# Shaping a minibinder against beta-microseminoprotein

The starting design is a 92-residue minibinder that the prediction cannot place with confidence on its target, pig beta-microseminoprotein. Every structure and every verdict on binding here comes from computation, not from experiment.

Target sequence: QCYFIPNQSLKPNECQDLKGVSHPLNSVWKTKDCEECTCGQNAISCCNTAAIPTGYDTNKCQKILNKKTCTYTVVEKKDPGKTCDVTGWVL

Starting design: DAEAEARRKGDYYIVDIEFEWKGNDIPVRFILYPEDGNKWDPELPINNMEIKVDFEYDEDDDEFDFTLRVYDDDDDDDKKPKLKVKKKVKVQ

This is the structural model for those sequences.
């Protein structure tokens, strides 16, 4: 899944990210939230790199992101040691 | 119509808005800093769109009032948005 962020940089050939760091036009970088971002002319385009589980019981189960591995696991809310069945994943 | 989600991230807010434009879902993310006050009017020109959003944070209800306006760059008369959505979104 991808989204656009407004470019806050005053310079035409760079982007300024959320932390105020400048990135050259067309450069690619990774964020701490498992995203890969690209500097475009008018916007930063960021895409999630961790597949998001979509097919599970959201009442009984919750998704947990491991930021080191950029992977989700789906576990029971009452007992996080037990995994839940997942029928679909999206990036 | 448009869907929105707002989150508090320490010293700023993230507001995600997704709207449909010419058959495509368009996901945009706005970063709103309280140090700039409680009103923001960011703009985002992407593709053939000019996206303008007026945000106001309501401290009493902990939510944002926003008005999304999307203009088509191909339209010679750009005084009227092709899409206008006014919504409230609770901070989570």
């Amino acid at each position: 899944q991808c989204y656009f962020i407004p470019n806050q940089s005053l310079k035409p050939n760079e982007c300024q990210d959320l932390k105020g760091v400048s990135h050259p036009l067309n450069s690619v970088w990774k964020t701490k939230d498992c995203e890969e971002c690209t500097c475009g002319q008018n916007a930063i385009s960021c895409c999630n790199t961790a597949a998001i589980p979509t097919g599970y019981d959201t009442n009984k189960c919750q998704k947990i992101l491991n930021k080191k591995t950029c992977t989700y696991t789906v576990v029971e809310k009452k007992d996080p040691g037990k995994t839940c069945d997942v029928t679909g994943w999206v990036l | 119509d448009a869907e929105a989600e707002a989150r508090r991230k320490g010293d700023y807010y993230i507001v995600d808005i997704e709207f449909e434009w010419k058959g495509n879902d368009i996901p945009v993310r706005f970063i709103l800093y309280p140090e700039d006050g409680n009103k923001w009017d960011p703009e985002l020109p992407i593709n053939n769109m000019e996206i303008k959003v007026d945000f106001e944070y309501d401290e009493d209800d902990d939510e944002f009032d926003f008005t999304l306006r999307v203009y088509d760059d191909d339209d010679d008369d750009d005084k009227k948005p092709k899409l206008k959505v006014k919504k409230k979104v609770k901070v989570q």

Each mutant is made from, and compared with, the best design so far, called the parent.

## R29I + I46M

What happens when binder strand 3 trades an arginine for isoleucine, and strand 4 an isoleucine for methionine?

Result: Predicted affinity rises sharply, and this mutant becomes the parent. The binder now has a defined position. Its Ile29 rests against target Tyr3 and Leu18 and forms a backbone-to-backbone hydrogen bond with target Phe4, which Met46 also touches. Nonpolar side chains plausibly suit this patch, but neither mutation can be credited alone.

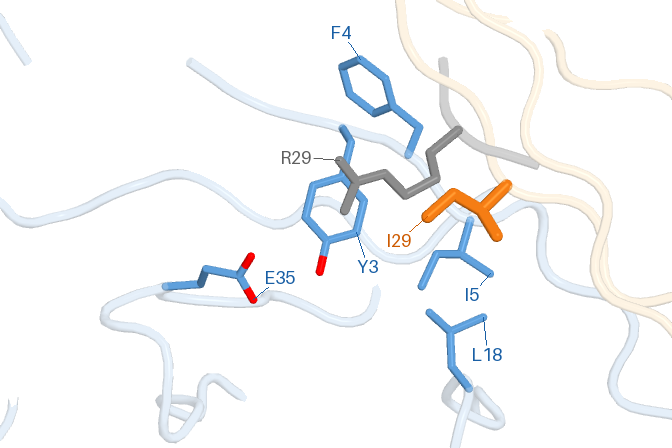
R29I beside target Tyr3, Phe4, Ile5 and Leu18, with the old side chain gray, the new one orange and target residues blue. Dashes in these pictures mark polar contacts in a single prediction; a bond that most other predictions lack is treated as absent in the text.

## N24Q + P27I + N47D

How does the binder respond to replacing a strand 3 proline, along with two asparagines outside the interface?

Result: The modelled interface improves, and all three mutations are carried forward. Like the proline, Ile27 meets target Tyr3 and bonds to the Phe4 backbone, but it also reaches target Gln1. That reach and isoleucine's preference for strands may explain the gain, though Gln24 and Asp47 could contribute indirectly.

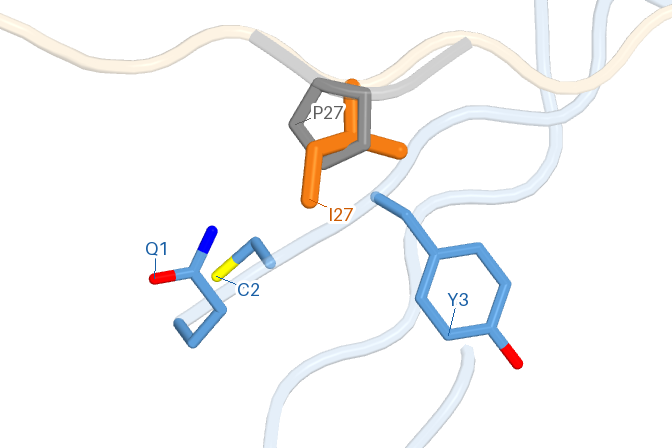
P27I with target Gln1, Cys2 and Tyr3.

## D25T + V28I + P45L

What do threonine and isoleucine in strand 3 do alongside leucine in strand 4?

Result: Predicted affinity holds about level, so the parent stays. Thr25 gains a backbone hydrogen bond to target Gln1, while Ile27 loses touch with that residue. Ile28 covers target Pro6 as valine did, and Leu45 exchanges proline's packing against target Asn42 for a backbone hydrogen bond. Gains and losses may cancel.

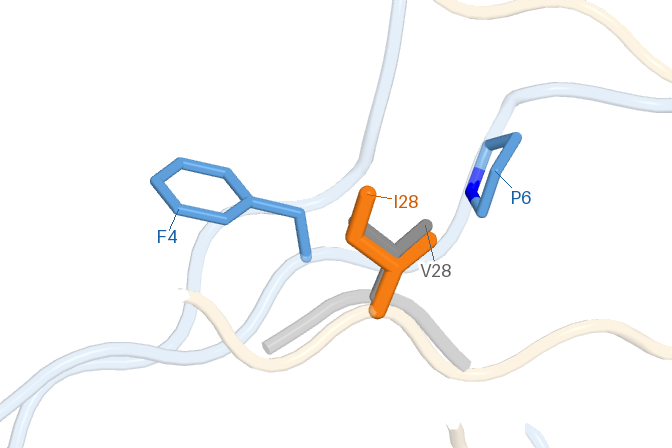
V28I with target Phe4 and Pro6.

## P34E + D36E

Does it matter if two binder loop residues become glutamate?

Result: The mutant comes out far behind in the prediction and is dropped. Neither Pro34 nor Asp36 has lasting contact with the target, yet the mutant can no longer be placed reliably. The contacts do not explain this; an altered loop shape is one possibility.

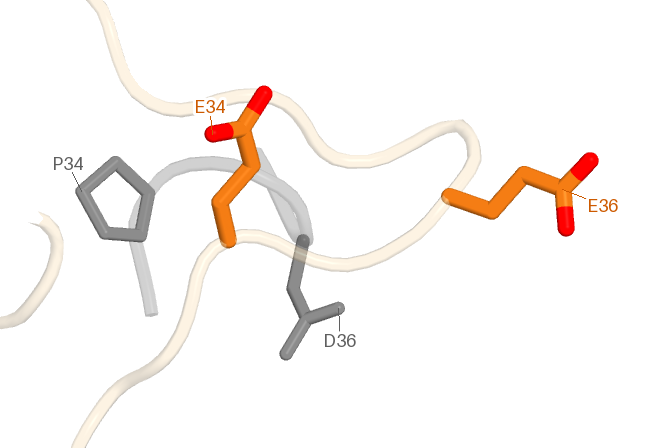
P34E + D36E, with no target residue near enough to draw.

## I29R + M46I

What if binder positions 29 and 46 return to their starting residues?

Result: The reversal is predicted to diminish binding and is not kept. Arg29 retains target Tyr3 and the Phe4 backbone bond but exchanges Leu18 for Ile5, while Ile46 still touches target Phe4. Elsewhere, binder Tyr12 and Ile31 lose their hydrogen bonds to the target, and Phe30 leaves target Pro6. New contacts from binder Trp40 and Pro42 apparently fail to compensate.

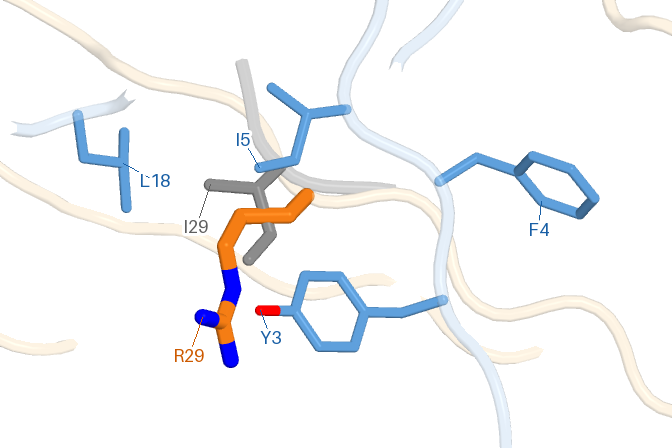
I29R with target Tyr3, Phe4, Ile5 and Leu18.

## Y12F + I31Y + P45L

What follows from removing a hydroxyl at binder position 12, with tyrosine at 31 and leucine at 45?

Result: Predicted affinity falls steeply, and the parent stands. Tyr31 keeps isoleucine's contacts, adds target Ile5 and Asp17, and hydrogen-bonds to the target backbone at Asp17 and Leu18. Phe12 loses tyrosine's bond to that Leu18, and Leu45 again swaps packing for a backbone bond at target Asn42. Binder Ile27 and Leu44 leave target Gln1 and Pro6, respectively. Perhaps the bulky ring gains locally while disturbing the wider fit.

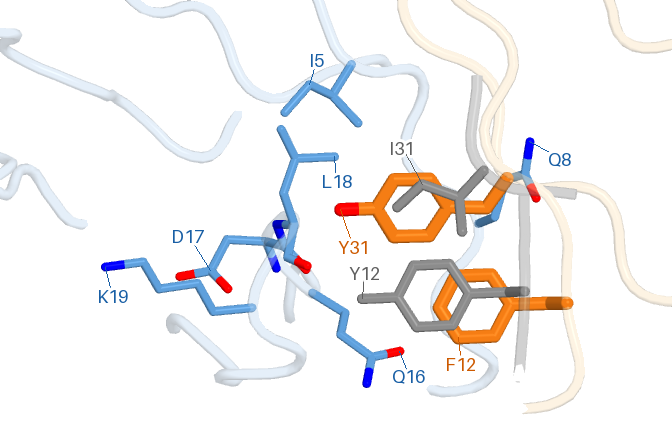
I31Y + Y12F near target Ile5, Gln8, Asp17 and Leu18.

## I29R + I31P + E50L

How does arginine at binder position 29 fare alongside proline at 31 and leucine at 50?

Result: The mutant comes out slightly ahead in the prediction and becomes the parent. Arg29 preserves isoleucine's contacts and adds a hydrogen bond to target Tyr3, as its long stem and polar tip allow. Pro31 stays against target Leu18 but loses the backbone bond to target Gln8, which now bonds to binder Tyr33. Binder Leu44 gains target Ala43, Tyr12 loses its bond, and Leu50 lies outside the interface. No single mutation can claim this small gain.

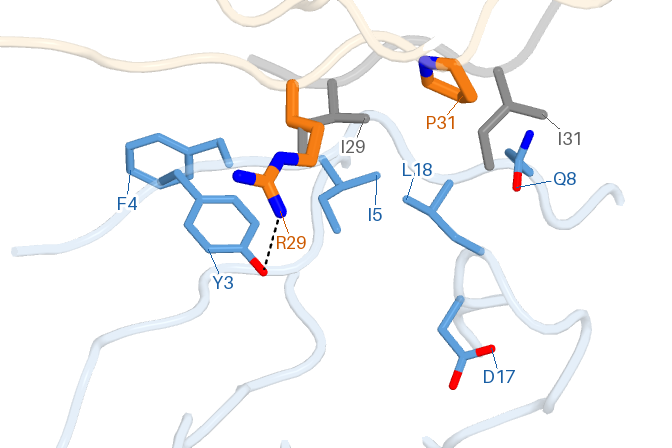
I29R + I31P with target Tyr3, Phe4, Gln8 and Leu18.

## Q24R + P31I

What does restoring binder Ile31 do when position 24 becomes arginine?

Result: The two designs are about equal by the score, and the parent remains. Ile31 touches target Leu18 as proline does and recovers the backbone bond to target Gln8, while Tyr33 loses its own bond there. This looks like an even trade. Position 24 stays clear of the target.

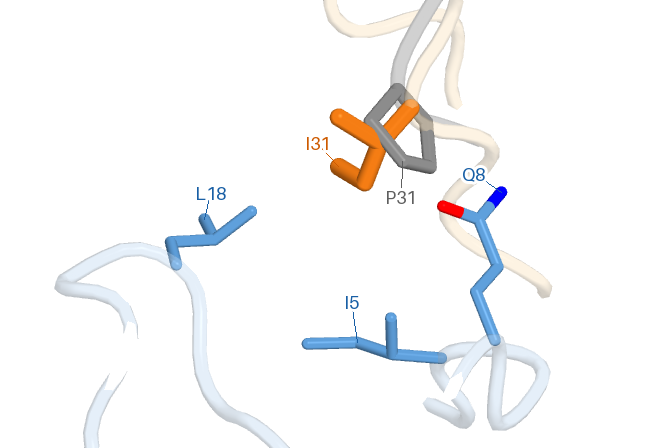
P31I with target Ile5, Gln8 and Leu18.

## P31I + P45S + D65S

And if Ile31 comes with serines at binder positions 45 and 65?

Result: Predicted binding is essentially unchanged, so nothing is adopted. Target Gln8 again switches from binder Tyr33 to Ile31. Ser45 gives up proline's packing against target Asn42 but keeps the backbone bond the current parent makes there, suggesting that the packing matters little. Position 65 is outside the interface.

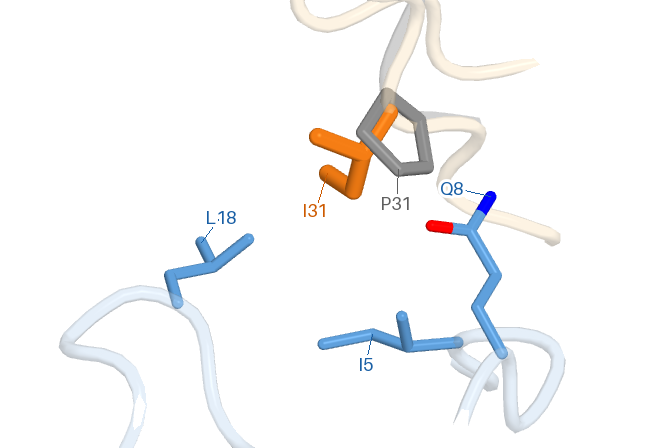
P31I beside target Ile5, Gln8 and Leu18.

## W21F + P31I

What about pairing Ile31 with a smaller aromatic residue in binder strand 2?

Result: The prediction is roughly a tie, and the parent is retained. Neither Trp21 nor Phe21 engages the target, and target Gln8 changes partners as before. Binder Ile27 slips off target Gln1, and Leu44 off target Ala43, at no evident net cost.

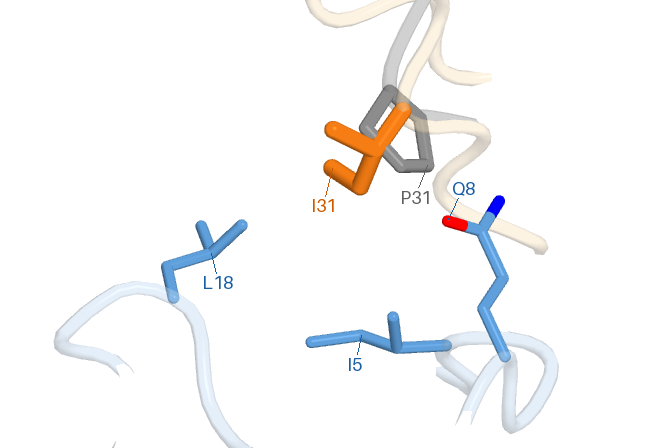
P31I near target Ile5, Gln8 and Leu18.

## I27V + P45D + K86D

What comes of shortening binder Ile27 and placing aspartates at 45 and 86?

Result: The modelled interface deteriorates, and the mutant is set aside. Val27 holds target Tyr3 and Phe4 but not Gln1, Asp45 keeps only the backbone bond to target Asn42, and position 86 remains uninvolved. Binder Phe30 and Leu44 both leave target Pro6, and Tyr33 loses its bond. Uncovering Pro6 may outweigh new packing at target Leu18 and Gln8.

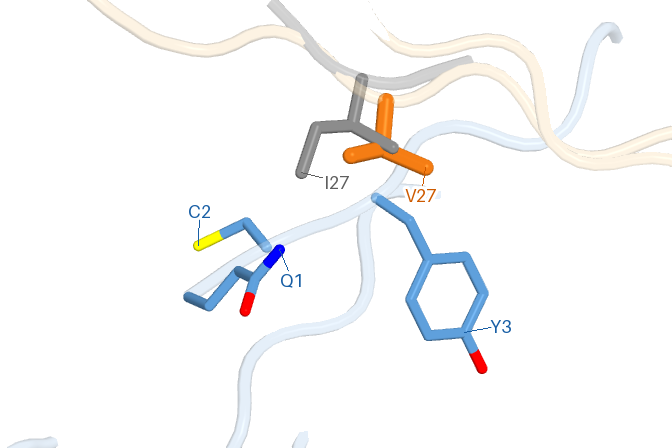
I27V with target Gln1, Cys2 and Tyr3.

## Y33L + L44R + P45D

How do charged residues in binder strand 4 behave, together with leucine at loop position 33?

Result: Predicted affinity falls, leaving the parent in place. All three positions disengage, giving up their contacts with target Gln8, Pro6, Asn42 and Ala43. Binder Phe30 and Met46 also lose their partners, although Ile14, Pro31 and Val89 gain contacts. A charged arginine probably suits leucine's largely nonpolar site poorly.

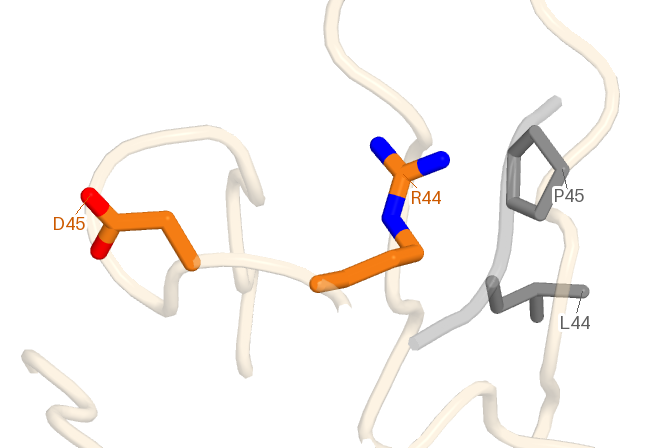
L44R + P45D, with the old binder laid onto the new pose and no target residue near enough to draw.

## P31I + P45T

Does threonine at binder position 45, combined with Ile31, shift the balance?

Result: Predicted affinity scarcely moves, and the parent continues. Thr45, like serine, keeps the backbone bond to target Asn42 without proline's packing. Ile31 once more replaces Tyr33 as the partner of target Gln8.

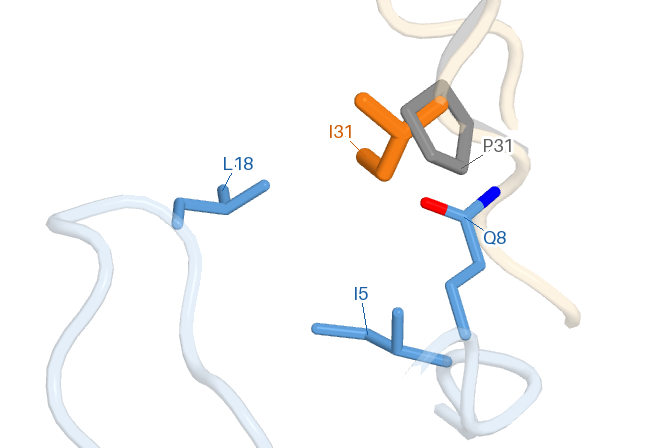
P31I alongside target Ile5, Gln8 and Leu18.

## I14M + M46F

What happens with methionine in binder strand 2 and an aromatic ring at position 46?

Result: The mutant is inferior by the score and is discarded. Met14 settles against target Leu18, which isoleucine only grazes, and Phe46 meets target Phe4 as methionine does. However, Tyr33 loses target Gln8 and Leu44 loses target Ala43. Both losses also occur in the neutral W21F + P31I, so they hardly explain the decline; the rigid ring may fit less well than flexible methionine.

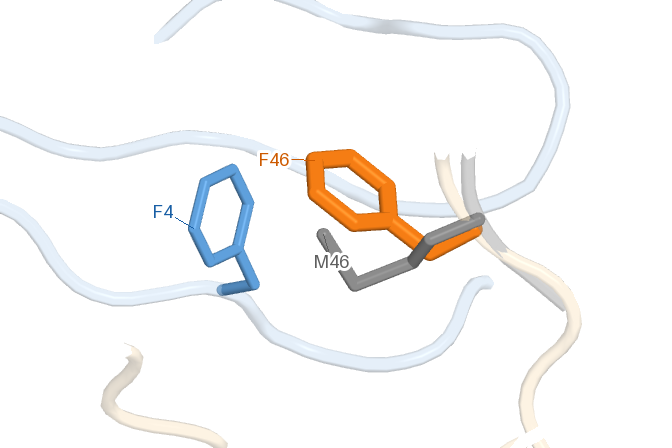
M46F with target Phe4.

## I27L + P45L + M46N

What is the effect of leucines at binder positions 27 and 45 with asparagine at 46?

Result: The combination is predicted to diminish binding and is not adopted. Asn46, shorter and more polar than methionine, only brushes target Phe4, a plausible cause. Leu27 also lacks isoleucine's contact with target Gln1. Binder positions 44 and 45 stop packing against target Asn42, though the backbone bond survives and Pro31 gains target Gln8.

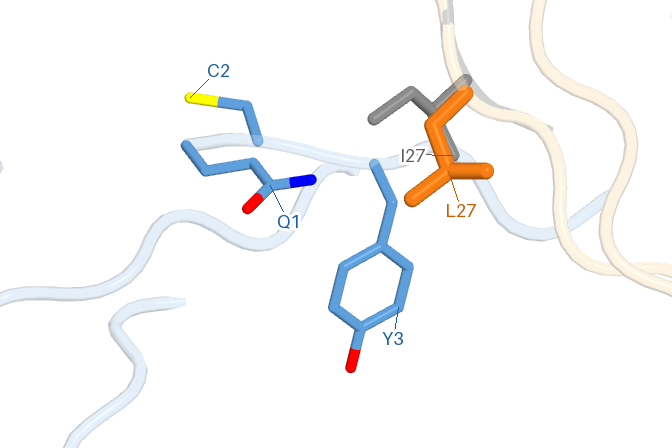
I27L with target Gln1, Cys2 and Tyr3.

## R29F + Y33L + L44W

How does the target receive aromatic rings at binder positions 29 and 44, with leucine at 33?

Result: The modelled interface deteriorates greatly, and the parent stays. Phe29 keeps arginine's packing and backbone bond but not its hydrogen bond to target Tyr3. Leu33 loses target Gln8, while Trp44 adds target Phe4 to leucine's contacts. Binder Ile27, Pro31 and Pro45 lose contacts as Tyr12, Ile14 and Asp25 gain them. Lost hydrogen bonds and crowding may both contribute.

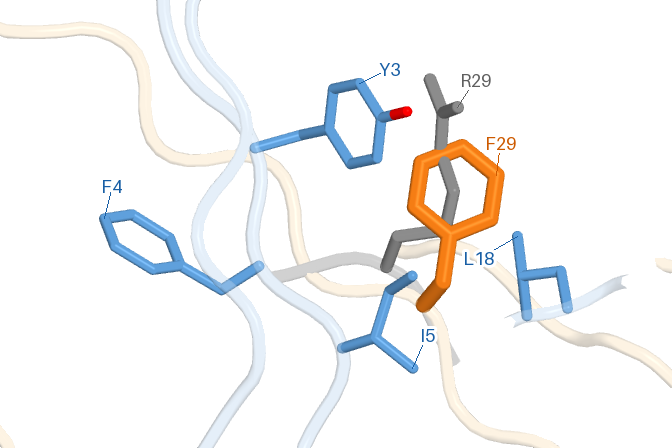
R29F with target Tyr3, Phe4, Ile5 and Leu18.

## What this target wants from a binder

The best design overall is the parent produced by I29R + I31P + E50L. It differs from the start by N24Q + P27I + I31P + I46M + N47D + E50L and comes out far ahead of it in the prediction, with moderate confidence in the interface.

Final design: DAEAEARRKGDYYIVDIEFEWKGQDIIVRFPLYPEDGNKWDPELPMDNMLIKVDFEYDEDDDEFDFTLRVYDDDDDDDKKPKLKVKKKVKVQ

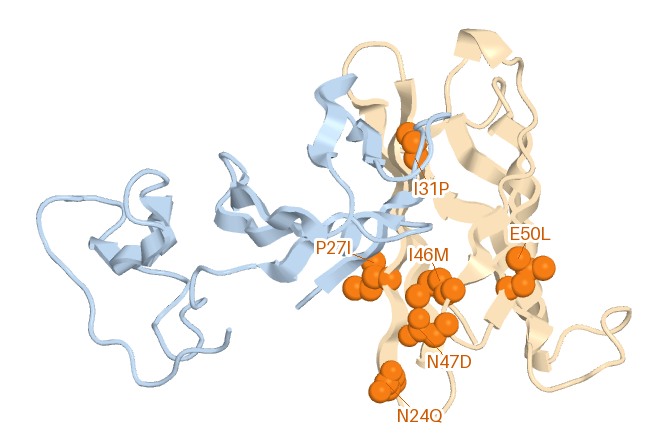
The final complex, with the target pale blue, the binder pale orange and side chains that differ from the start as orange spheres.

The predictions favor pairing binder strand 3 with the target's N-terminal strand, through backbone bonds from positions 27 and 29 to target Phe4. Isoleucine at 27 covers target Gln1 and Tyr3. At 29, isoleucine or arginine can span target Tyr3 and Leu18, with arginine's showing dependent on the accompanying residues. Position 31 accepts proline or isoleucine against target Leu18, with target Gln8 hydrogen-bonded to binder Tyr33 or the Ile31 backbone.

They also favor nonpolar cover around this pairing: binder Ile26 and Met46 on target Phe4, and binder Val28, Phe30 and Leu44 on target Pro6. Binder position 45, beside target Asn42, tolerates proline, serine or threonine.

The predictions disfavor mutants carrying aromatic rings at binder positions 29, 31, 44 or 46, arginine at 44, aspartate at 45, asparagine at 46, or glutamates at 34 and 36. Each of these appears only alongside other mutations, so individual blame remains an inference.